# Mutating an antibody Fv against a PadR family regulator

The target is a PadR family transcriptional regulator from Halobacteria: MRSDLSAAEVHELRQDVSKFQTRILEILAEEDRYGLAVKRELEDYYGEKVNHGRLYPNLDGLIDYGLVEKSQLDRRTNNYELTDAGRAFVENDLEWQNSHANEDNGGGE

The starting Fv, numbered sequentially along each chain, is: VH: EVQLQQSGPELVRPGASMKISCKASGYTFKFQQMNWVKQSHGKNLEWIGLILTLFGFTSYNQKFKGKATLTVDKSSSTAYMELLSLTSEDSAVYYCARRDTRGGTNPGEMYWGQGTTLTVSS VL: QAVVTQESALTTSPGETVTLTCRSSTGAVGSRYHANWVQEKPDHLFTGLIGGTSNRTPGVPARFSGSLIGDKAALTITGAQTEDEAIYFCALYHNDHYVFGGGTKLTVL

Computed backbone of the complex, before any changes:
């Protein structure tokens, strides 16, 4: 799945997907979650508060990109899940990081 | 107004490959989920696959893996489906159908092209 | 992979309310699936009617509505008209994958 994306395509998407959004994708890669659960995971990761005004626009952006799917569990509760596209993005990014982290090649330019 | 313009009908020989185009106008191509659908004998519809125009991610019906290849060209706002190793069973009408990924709730609206008739004949 | 089942044919009369249904072989059509309804008229004219289970495509007459009824997705035509004679396909979407039903031929006499 991950090798289906060209390096140029992944690079272009990384320009649109923020580091904050990348952390959201990584959190959802483990399992789907309610918005509040995503908020708590981010706060644990960063060691600081994450407010609603930052979280939900970033989730909406990921939905617009087709990387996250939202489903409504009740009037006030939404569940968030990676799409297959979102999972492919995360896996491709991880492979890219691993190829550079596992080798003292100095590549990165 | 949203419009999808597909390439015209094709007559091809068995074993050949061919590419159907689907040109989009009237909206931003970047945030589209472009689907491809086969309508064969008896008017049945089969979903072939989709491509996300933002970065080229593809998802295929298992039946069509190895048969169909989906691509996009952002500069021309055109999606393509290439069908490989054609047989008479590939004779059908093929549609592109798009869904906008924006909107927060995934509204799922589909806009259909006019169809492309493919005839595979010896 | 789910099999999507629809009534093969239904007959109604002008002014009547008719409901078409869409069932998944994998159980209830719930909040995780987004049901789409597509109308096919003669000469391969396809029009998307409903997406996201209940969202009417702009320009589609208000007599068309989508909903969930029990375990099934439903397309309801309130006050059927003679021009509504067509084939209606249901497509269930989840996680970058669609499955189409076999279509319902609606006759309006």
């Amino acid at each position: 799945m991950r090798s289906d994306l060209s390096a140029a395509e992944v690079h272009e998407l990384r320009q649109d997907v923020s580091k904050f959004q990348t952390r959201i994708l990584e959190i959802l890669a483990e399992e789907d979650r309610y918005g509040l659960a995503v908020k708590r995971e981010l706060e644990d990761y960063y060691g600081e508060k994450v407010n609603h005004g930052r979280l939900y626009p970033n989730l909406d952006g990921l939905i617009d990109y087709g990387l996250v799917e939202k489903s409504q569990l009740d009037r006030r509760t939404n569940n968030y899940e990676l799409t297959d596209a979102g999972r492919a993005f995360v896996e491709n990014d991880l492979e890219w990081q691993n190829s550079h982290a596992n080798e003292d090649n100095g590549g990165g330019e | 107004e949203v419009q999808l313009q597909q390439s015209g009908p094709e007559l091809v020989r068995p074993g050949a490959s061919m590419k159907i185009s689907c040109k989009a106008s009237g909206y931003t191509f970047k945030f589209q989920q472009m689907n491809w659908v086969k309508q064969s004998h008896g008017k049945n519809l089969e979903w072939i696959g989709l491509i996300l125009t933002l970065f080229g991610f593809t998802s295929y019906n298992q039946k069509f893996k190895g048969k169909a290849t989906l691509t996009v060209d952002k500069s021309s706002s055109t999606a393509y489906m290439e069908l490989l190793s054609l047989t008479s069973e590939d004779s059908a009408v093929y549609y592109c159908a798009r869904r906008d990924t924006r909107g927060g709730t995934n509204p799922g609206e589909m806009y259909w092209g006019q169809g492309t008739t493919l005839t595979v004949s010896s | 992979q789910a099999v999507v089942t629809q009534e093969s044919a239904l007959t109604t009369s002008p002014g009547e309310t008719v409901t078409l249904t869409c069932r998944s072989s994998t159980g209830a059509v719930g909040s995780r699936y987004h049901a789409n309804w597509v109308q096919e008229k003669p000469d391969h004219l396809f029009t998307g009617l409903i997406g996201g289970t209940s969202n009417r495509t702009p320009g589609v007459p208000a007599r068309f509505s989508g909903s969930l009824i029990g375990d099934k997705a439903a397309l309801t035509i309130t006050g059927a008209q003679t021009e509504d004679e067509a084939i209606y396909f249901c497509a269930l979407y989840h996680n970058d994958h669609y499955v189409f039903g076999g279509g319902t031929k609606l006759t309006v006499l």

All structures and binding outcomes here are computed predictions, not measurements.

## Light-chain N95->Y

The N95->Y mutant is predicted to bind far less strongly than the starting design, which remains the working design. In CDR-L3, the asparagine hydrogen-bonds to target D84 and, through its backbone, to target E69. Tyrosine yields no reliable pose, perhaps because its ring cannot fit this polar network.

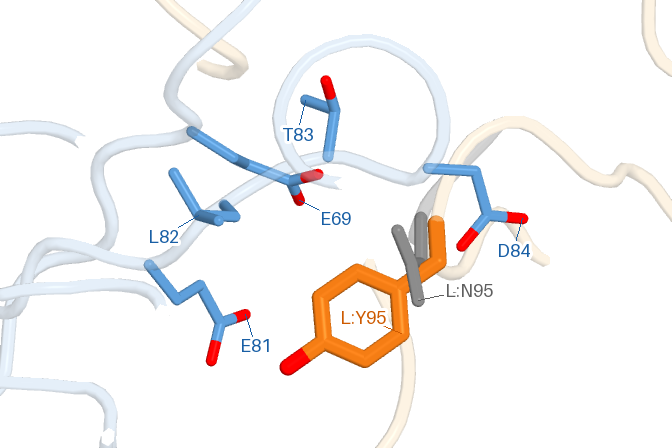
Light-chain N95->Y is shown near target E69, T83 and D84, with the old side chain gray, the new orange and target residues blue. Dashes in these pictures mark polar contacts in a single prediction; a bond that most other predictions lack is treated as absent in the text.

## Heavy-chain Q33->H and G56->D

This mutant loses predicted affinity. Heavy-chain H33 gains a hydrogen bond to the target D64 backbone, while heavy-chain D56 finds no lasting partner. The binder shifts, giving up hydrophobic contacts with target L5 and L13, which may outweigh its gains.

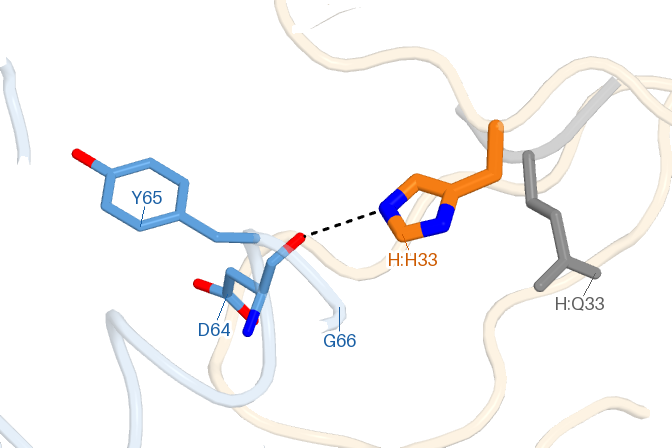
Heavy-chain Q33->H is shown with target D64, Y65 and G66.

## Heavy-chain Q33->H

For Q33->H alone, the prediction is greatly weakened binding. The CDR-H1 glutamine has no stable target contact and the mutant cannot be placed reliably, so the contacts leave this loss unexplained.

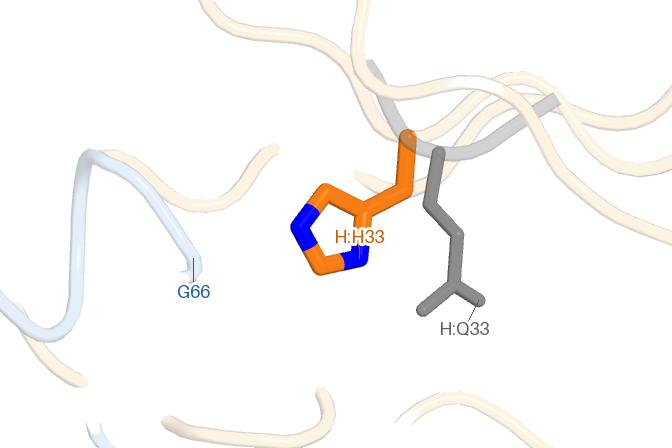
Heavy-chain Q33->H is shown beside target G66.

## Heavy-chain F57->V

In the model, F57->V binds much less strongly than the working design. The CDR-H2 phenylalanine lies against target helix residues D84, A85 and A88. Valine gives no dependable pose and is probably too short to cover that surface.

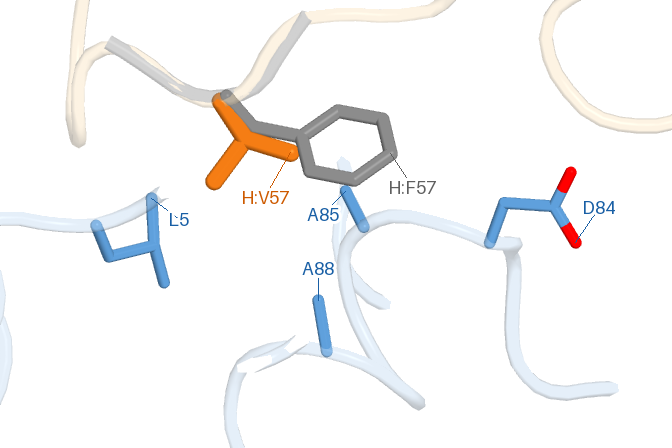
Heavy-chain F57->V is overlaid on the earlier pose, near target D84, A85 and A88.

## Heavy-chain L54->V

The L54->V mutant gains predicted affinity and becomes the working design. Valine preserves the packing against target L13 and Y65, while neighboring heavy-chain F55 now reaches target A85. The smaller side chain may let CDR-H2 settle differently in this background.

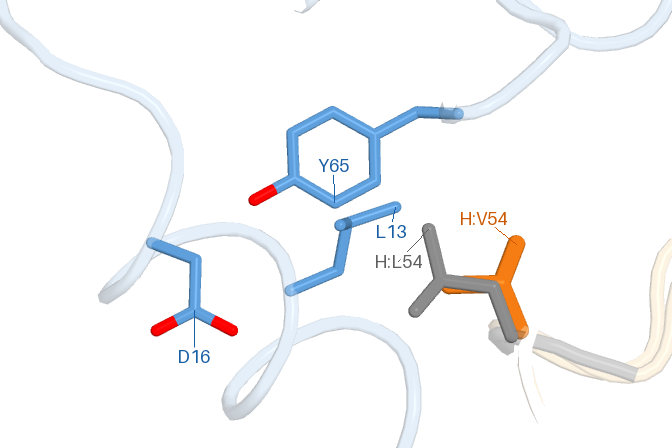
Heavy-chain L54->V is shown with target L13, D16 and Y65.

## Heavy-chain F55->N

For F55->N, computed binding is greatly weakened. Phenylalanine sits among target V10, L13, L67, A85 and F89, of which asparagine retains only L13. A small polar amide appears poorly suited to this hydrophobic patch.

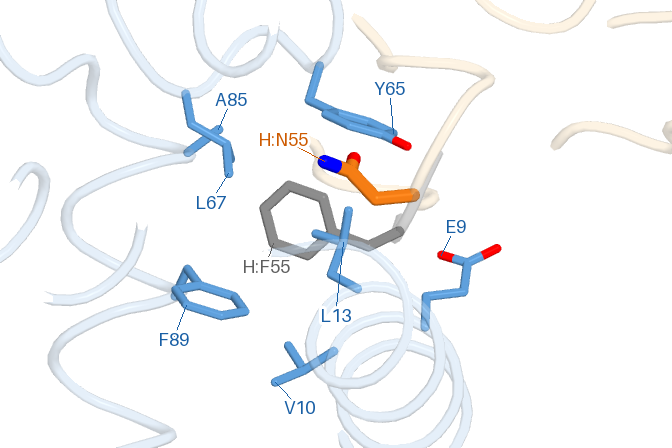
Heavy-chain F55->N is shown with target V10, L13, L67, A85 and F89.

## Heavy-chain F31->Y and R102->Y

This pair is expected to bind less strongly than the working design. Heavy-chain Y31 keeps contact with target Y65 and adds D64, but in CDR-H3, Y102 only grazes target D64, where arginine had packed. Losing a positive charge beside this aspartate may contribute.

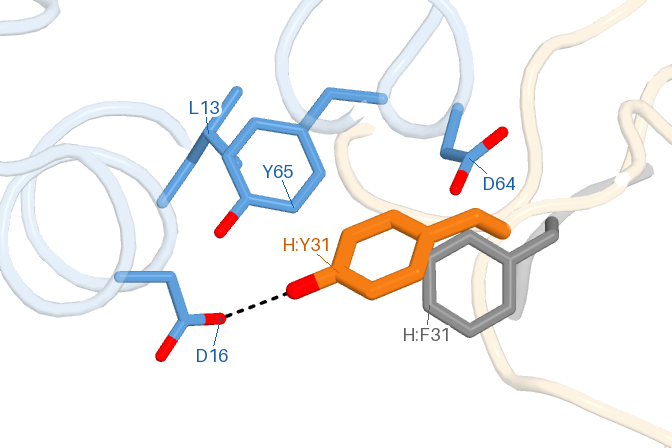
Heavy-chain F31->Y is shown near target D64 and Y65.

## Heavy-chain G56->Y with light-chain Y93->H and N95->H

The triple mutant loses predicted affinity. Heavy-chain Y56 gains packing against target L5 and E9, and light-chain position 93 remains peripheral. Light-chain H95 exchanges the asparagine's hydrogen bonds to target E69 and D84 for bonding to E81, plausibly a poor trade, although its effect is not isolated.

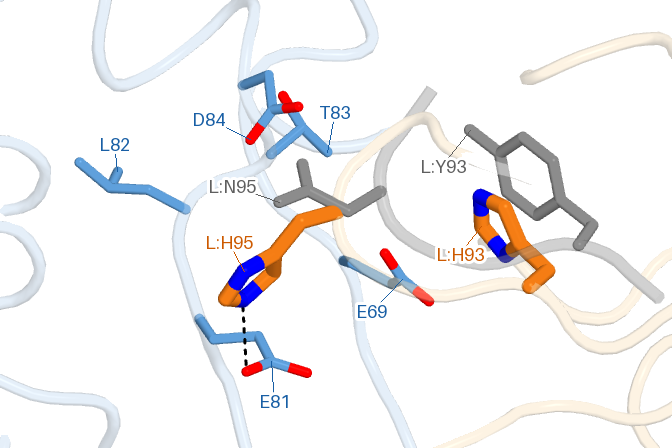
Light-chain N95->H and Y93->H are shown with target E69, E81 and D84.

## Heavy-chain F55->L and F57->W with light-chain H94->R

The prediction for this combination is weaker binding. Heavy-chain L55 largely withdraws from the hydrophobic patch, and W57 no longer reaches target A88. Light-chain R94 forms a salt bridge with target E81, but the one between heavy-chain K30 and target D16 disappears. New charge pairing apparently cannot offset the losses.

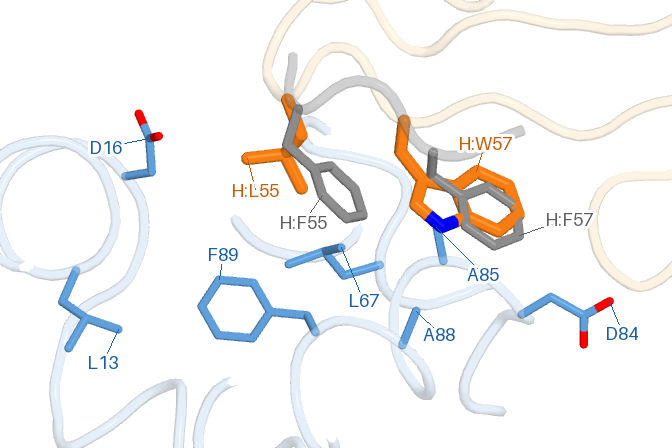
Heavy-chain F55->L and F57->W are shown with target L67, D84, A85 and A88.

## Heavy-chain R102->Y

Alone, R102->Y is modelled to bind far less strongly than the working design. Arginine rests against target D64, whereas tyrosine leaves the pose uncertain. This suggests that a flexible, positive side chain suits the acidic site better than a ring.

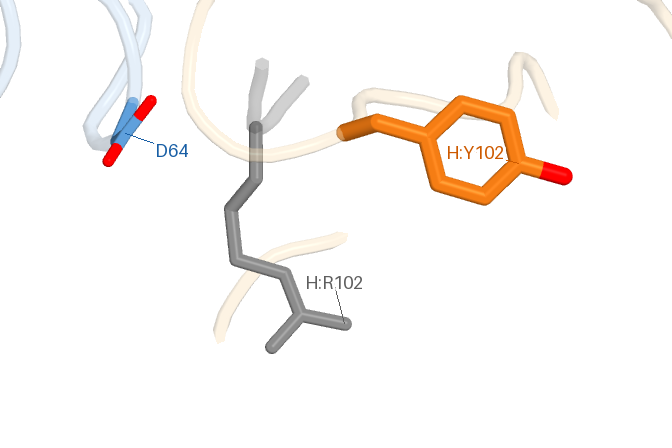
Heavy-chain R102->Y is overlaid on the earlier pose beside target D64.

## Heavy-chain T105->H

The T105->H mutant roughly keeps its predicted affinity and is not adopted. Threonine contacts target strand residues E69 and K70, while histidine merely brushes target I63. New contacts from heavy-chain T101 and G104 to target D64 may compensate.

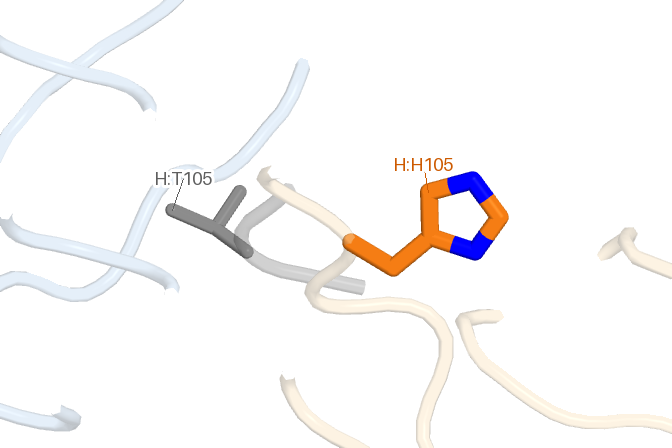
Heavy-chain T105->H is shown with the old binder overlaid on the new pose and no target residue close enough to draw.

## Light-chain D96->L and H97->R

For this pair, computed binding improves, and both mutations enter the working design. Light-chain L96 replaces a hydrogen bond to the target A85 backbone with packing against T83 and A85. Light-chain R97 forms a salt bridge with target D84, where histidine had no stable contact. A more positive CDR-L3 plausibly suits this acidic site, but neither mutation can be credited alone.

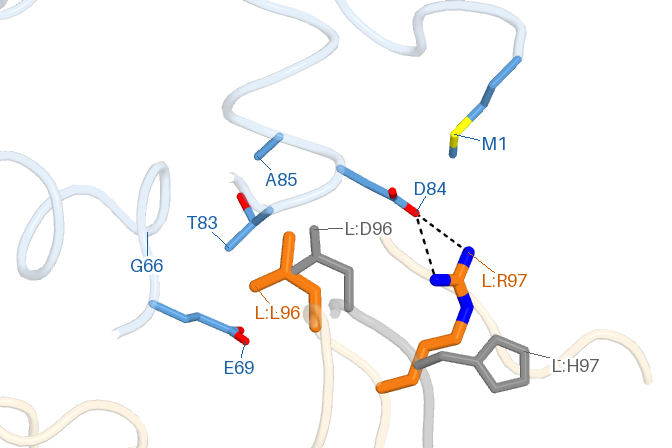
Light-chain D96->L and H97->R are shown with target T83, D84 and A85.

## Heavy-chain V54->L, G56->D and R99->Q

This mutant is predicted to bind more strongly than the working design and replaces it. The restored leucine touches target L13 and Y65, whereas valine now reached only Y65, and the heavy-chain G104 backbone gains a hydrogen bond to target D64. However, heavy-chain D56 approaches the like charge of target E9, and position 99 has no lasting contact before or after. The source of the gain is unresolved.

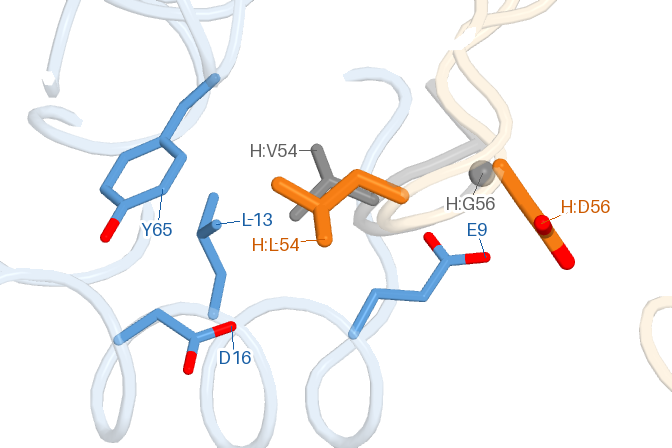
Heavy-chain V54->L and G56->D are shown with target E9, L13 and Y65.

## Heavy-chain T101->I with light-chain S31->T

The double mutant loses predicted affinity. Isoleucine still rests against target D64 but lacks a hydroxyl to bond with its backbone, and heavy-chain G104 loses its hydrogen bonds to target D64 and K70. Light-chain T31 also gives up serine's backbone hydrogen bond to target S71.

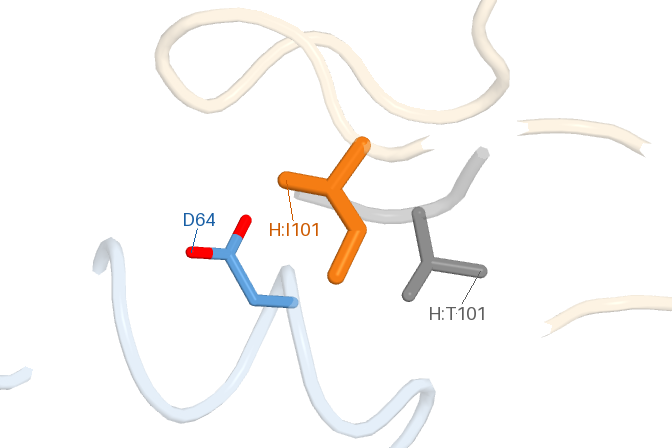
Heavy-chain T101->I is shown beside target D64.

## Light-chain S31->T

For S31->T alone, predicted binding is essentially unchanged, and serine stays. The hydrogen bond from CDR-L1 to target S71 again disappears, so it seems dispensable. This points to heavy-chain T101->I as the likelier cause of the preceding loss.

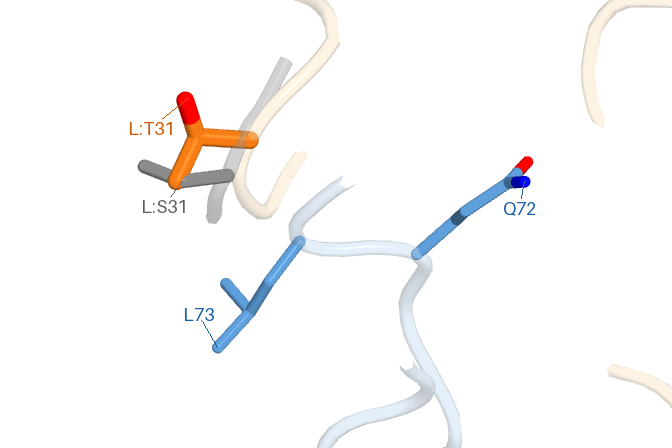
Light-chain S31->T is shown with target Q72 and L73.

## Heavy-chain Q33->H and T101->I

Together, these mutations are expected to weaken binding. Heavy-chain position 33 stays unengaged, I101 again forfeits the hydrogen bond to target D64, and heavy-chain R102 loses its packing there. CDR-H3 seems to loosen, although the histidine may share responsibility.

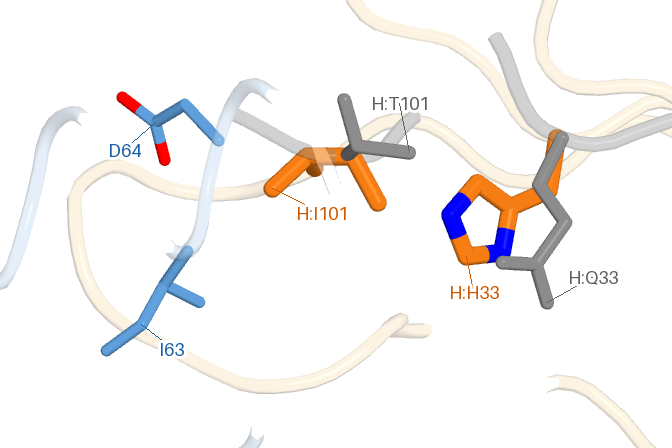
Heavy-chain T101->I and Q33->H are shown with target I63 and D64.

## Heavy-chain Q32->A

The Q32->A mutant retains about the same predicted affinity and is not carried forward. Neither side chain engages the target consistently, and the lost packing between heavy-chain N106 and target E69 appears to cost little.

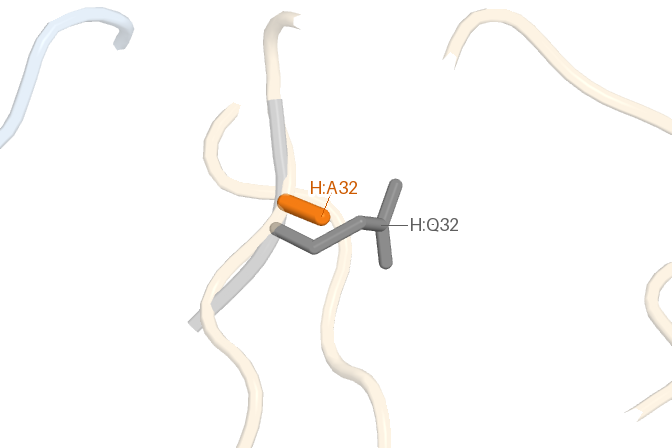
Heavy-chain Q32->A is shown with no target residue near enough to draw.

## Heavy-chain F55->L with light-chain L96->H

The prediction for this pair is weaker binding. Phenylalanine contacts target L5, L13, L67 and A85, but leucine keeps only L13. Light-chain H96 adds hydrogen bonds to target T83 and the A85 backbone, apparently too little to repay the lost packing.

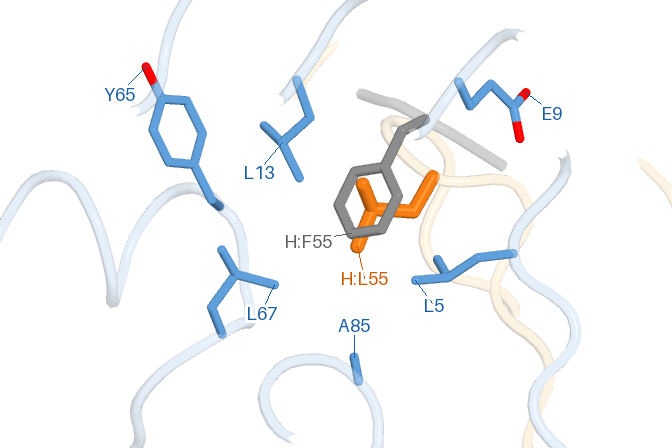
Heavy-chain F55->L is shown with target L5, L13, L67 and A85.

## The final design

The best design carries heavy-chain G56->D and R99->Q and light-chain D96->L and H97->R: VH: EVQLQQSGPELVRPGASMKISCKASGYTFKFQQMNWVKQSHGKNLEWIGLILTLFDFTSYNQKFKGKATLTVDKSSSTAYMELLSLTSEDSAVYYCARQDTRGGTNPGEMYWGQGTTLTVSS VL: QAVVTQESALTTSPGETVTLTCRSSTGAVGSRYHANWVQEKPDHLFTGLIGGTSNRTPGVPARFSGSLIGDKAALTITGAQTEDEAIYFCALYHNLRYVFGGGTKLTVL

Its predicted binding is far better than that of the starting design, and its interface is modelled with moderate confidence.

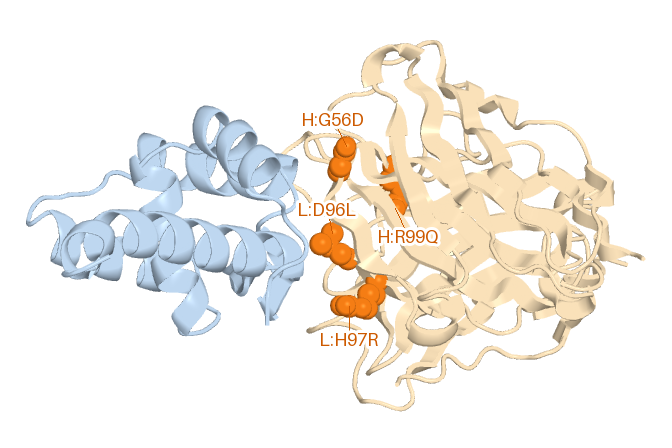
The final complex shows the target in pale blue, the binder in pale orange and side chains that differ from the start as orange spheres.

## What this target wants from a binder

The predictions favor a hydrophobic CDR-H2, with heavy-chain F55 against target L13 and L67, and heavy-chain F57 over target D84 and A85. Either leucine or valine serves at heavy-chain position 54, depending on the background.

Around target D64, they favor the hydroxyl of heavy-chain T101 and the positive side chain of R102. Around target T83 to A85, they favor light-chain N95 for hydrogen bonding, together with the hydrophobic L96 and positive R97, which were introduced as a pair.

They disfavor smaller side chains at heavy-chain positions 55 and 57, histidine at 33, isoleucine at 101 and tyrosine at 102, as well as aromatic rings at light-chain position 95.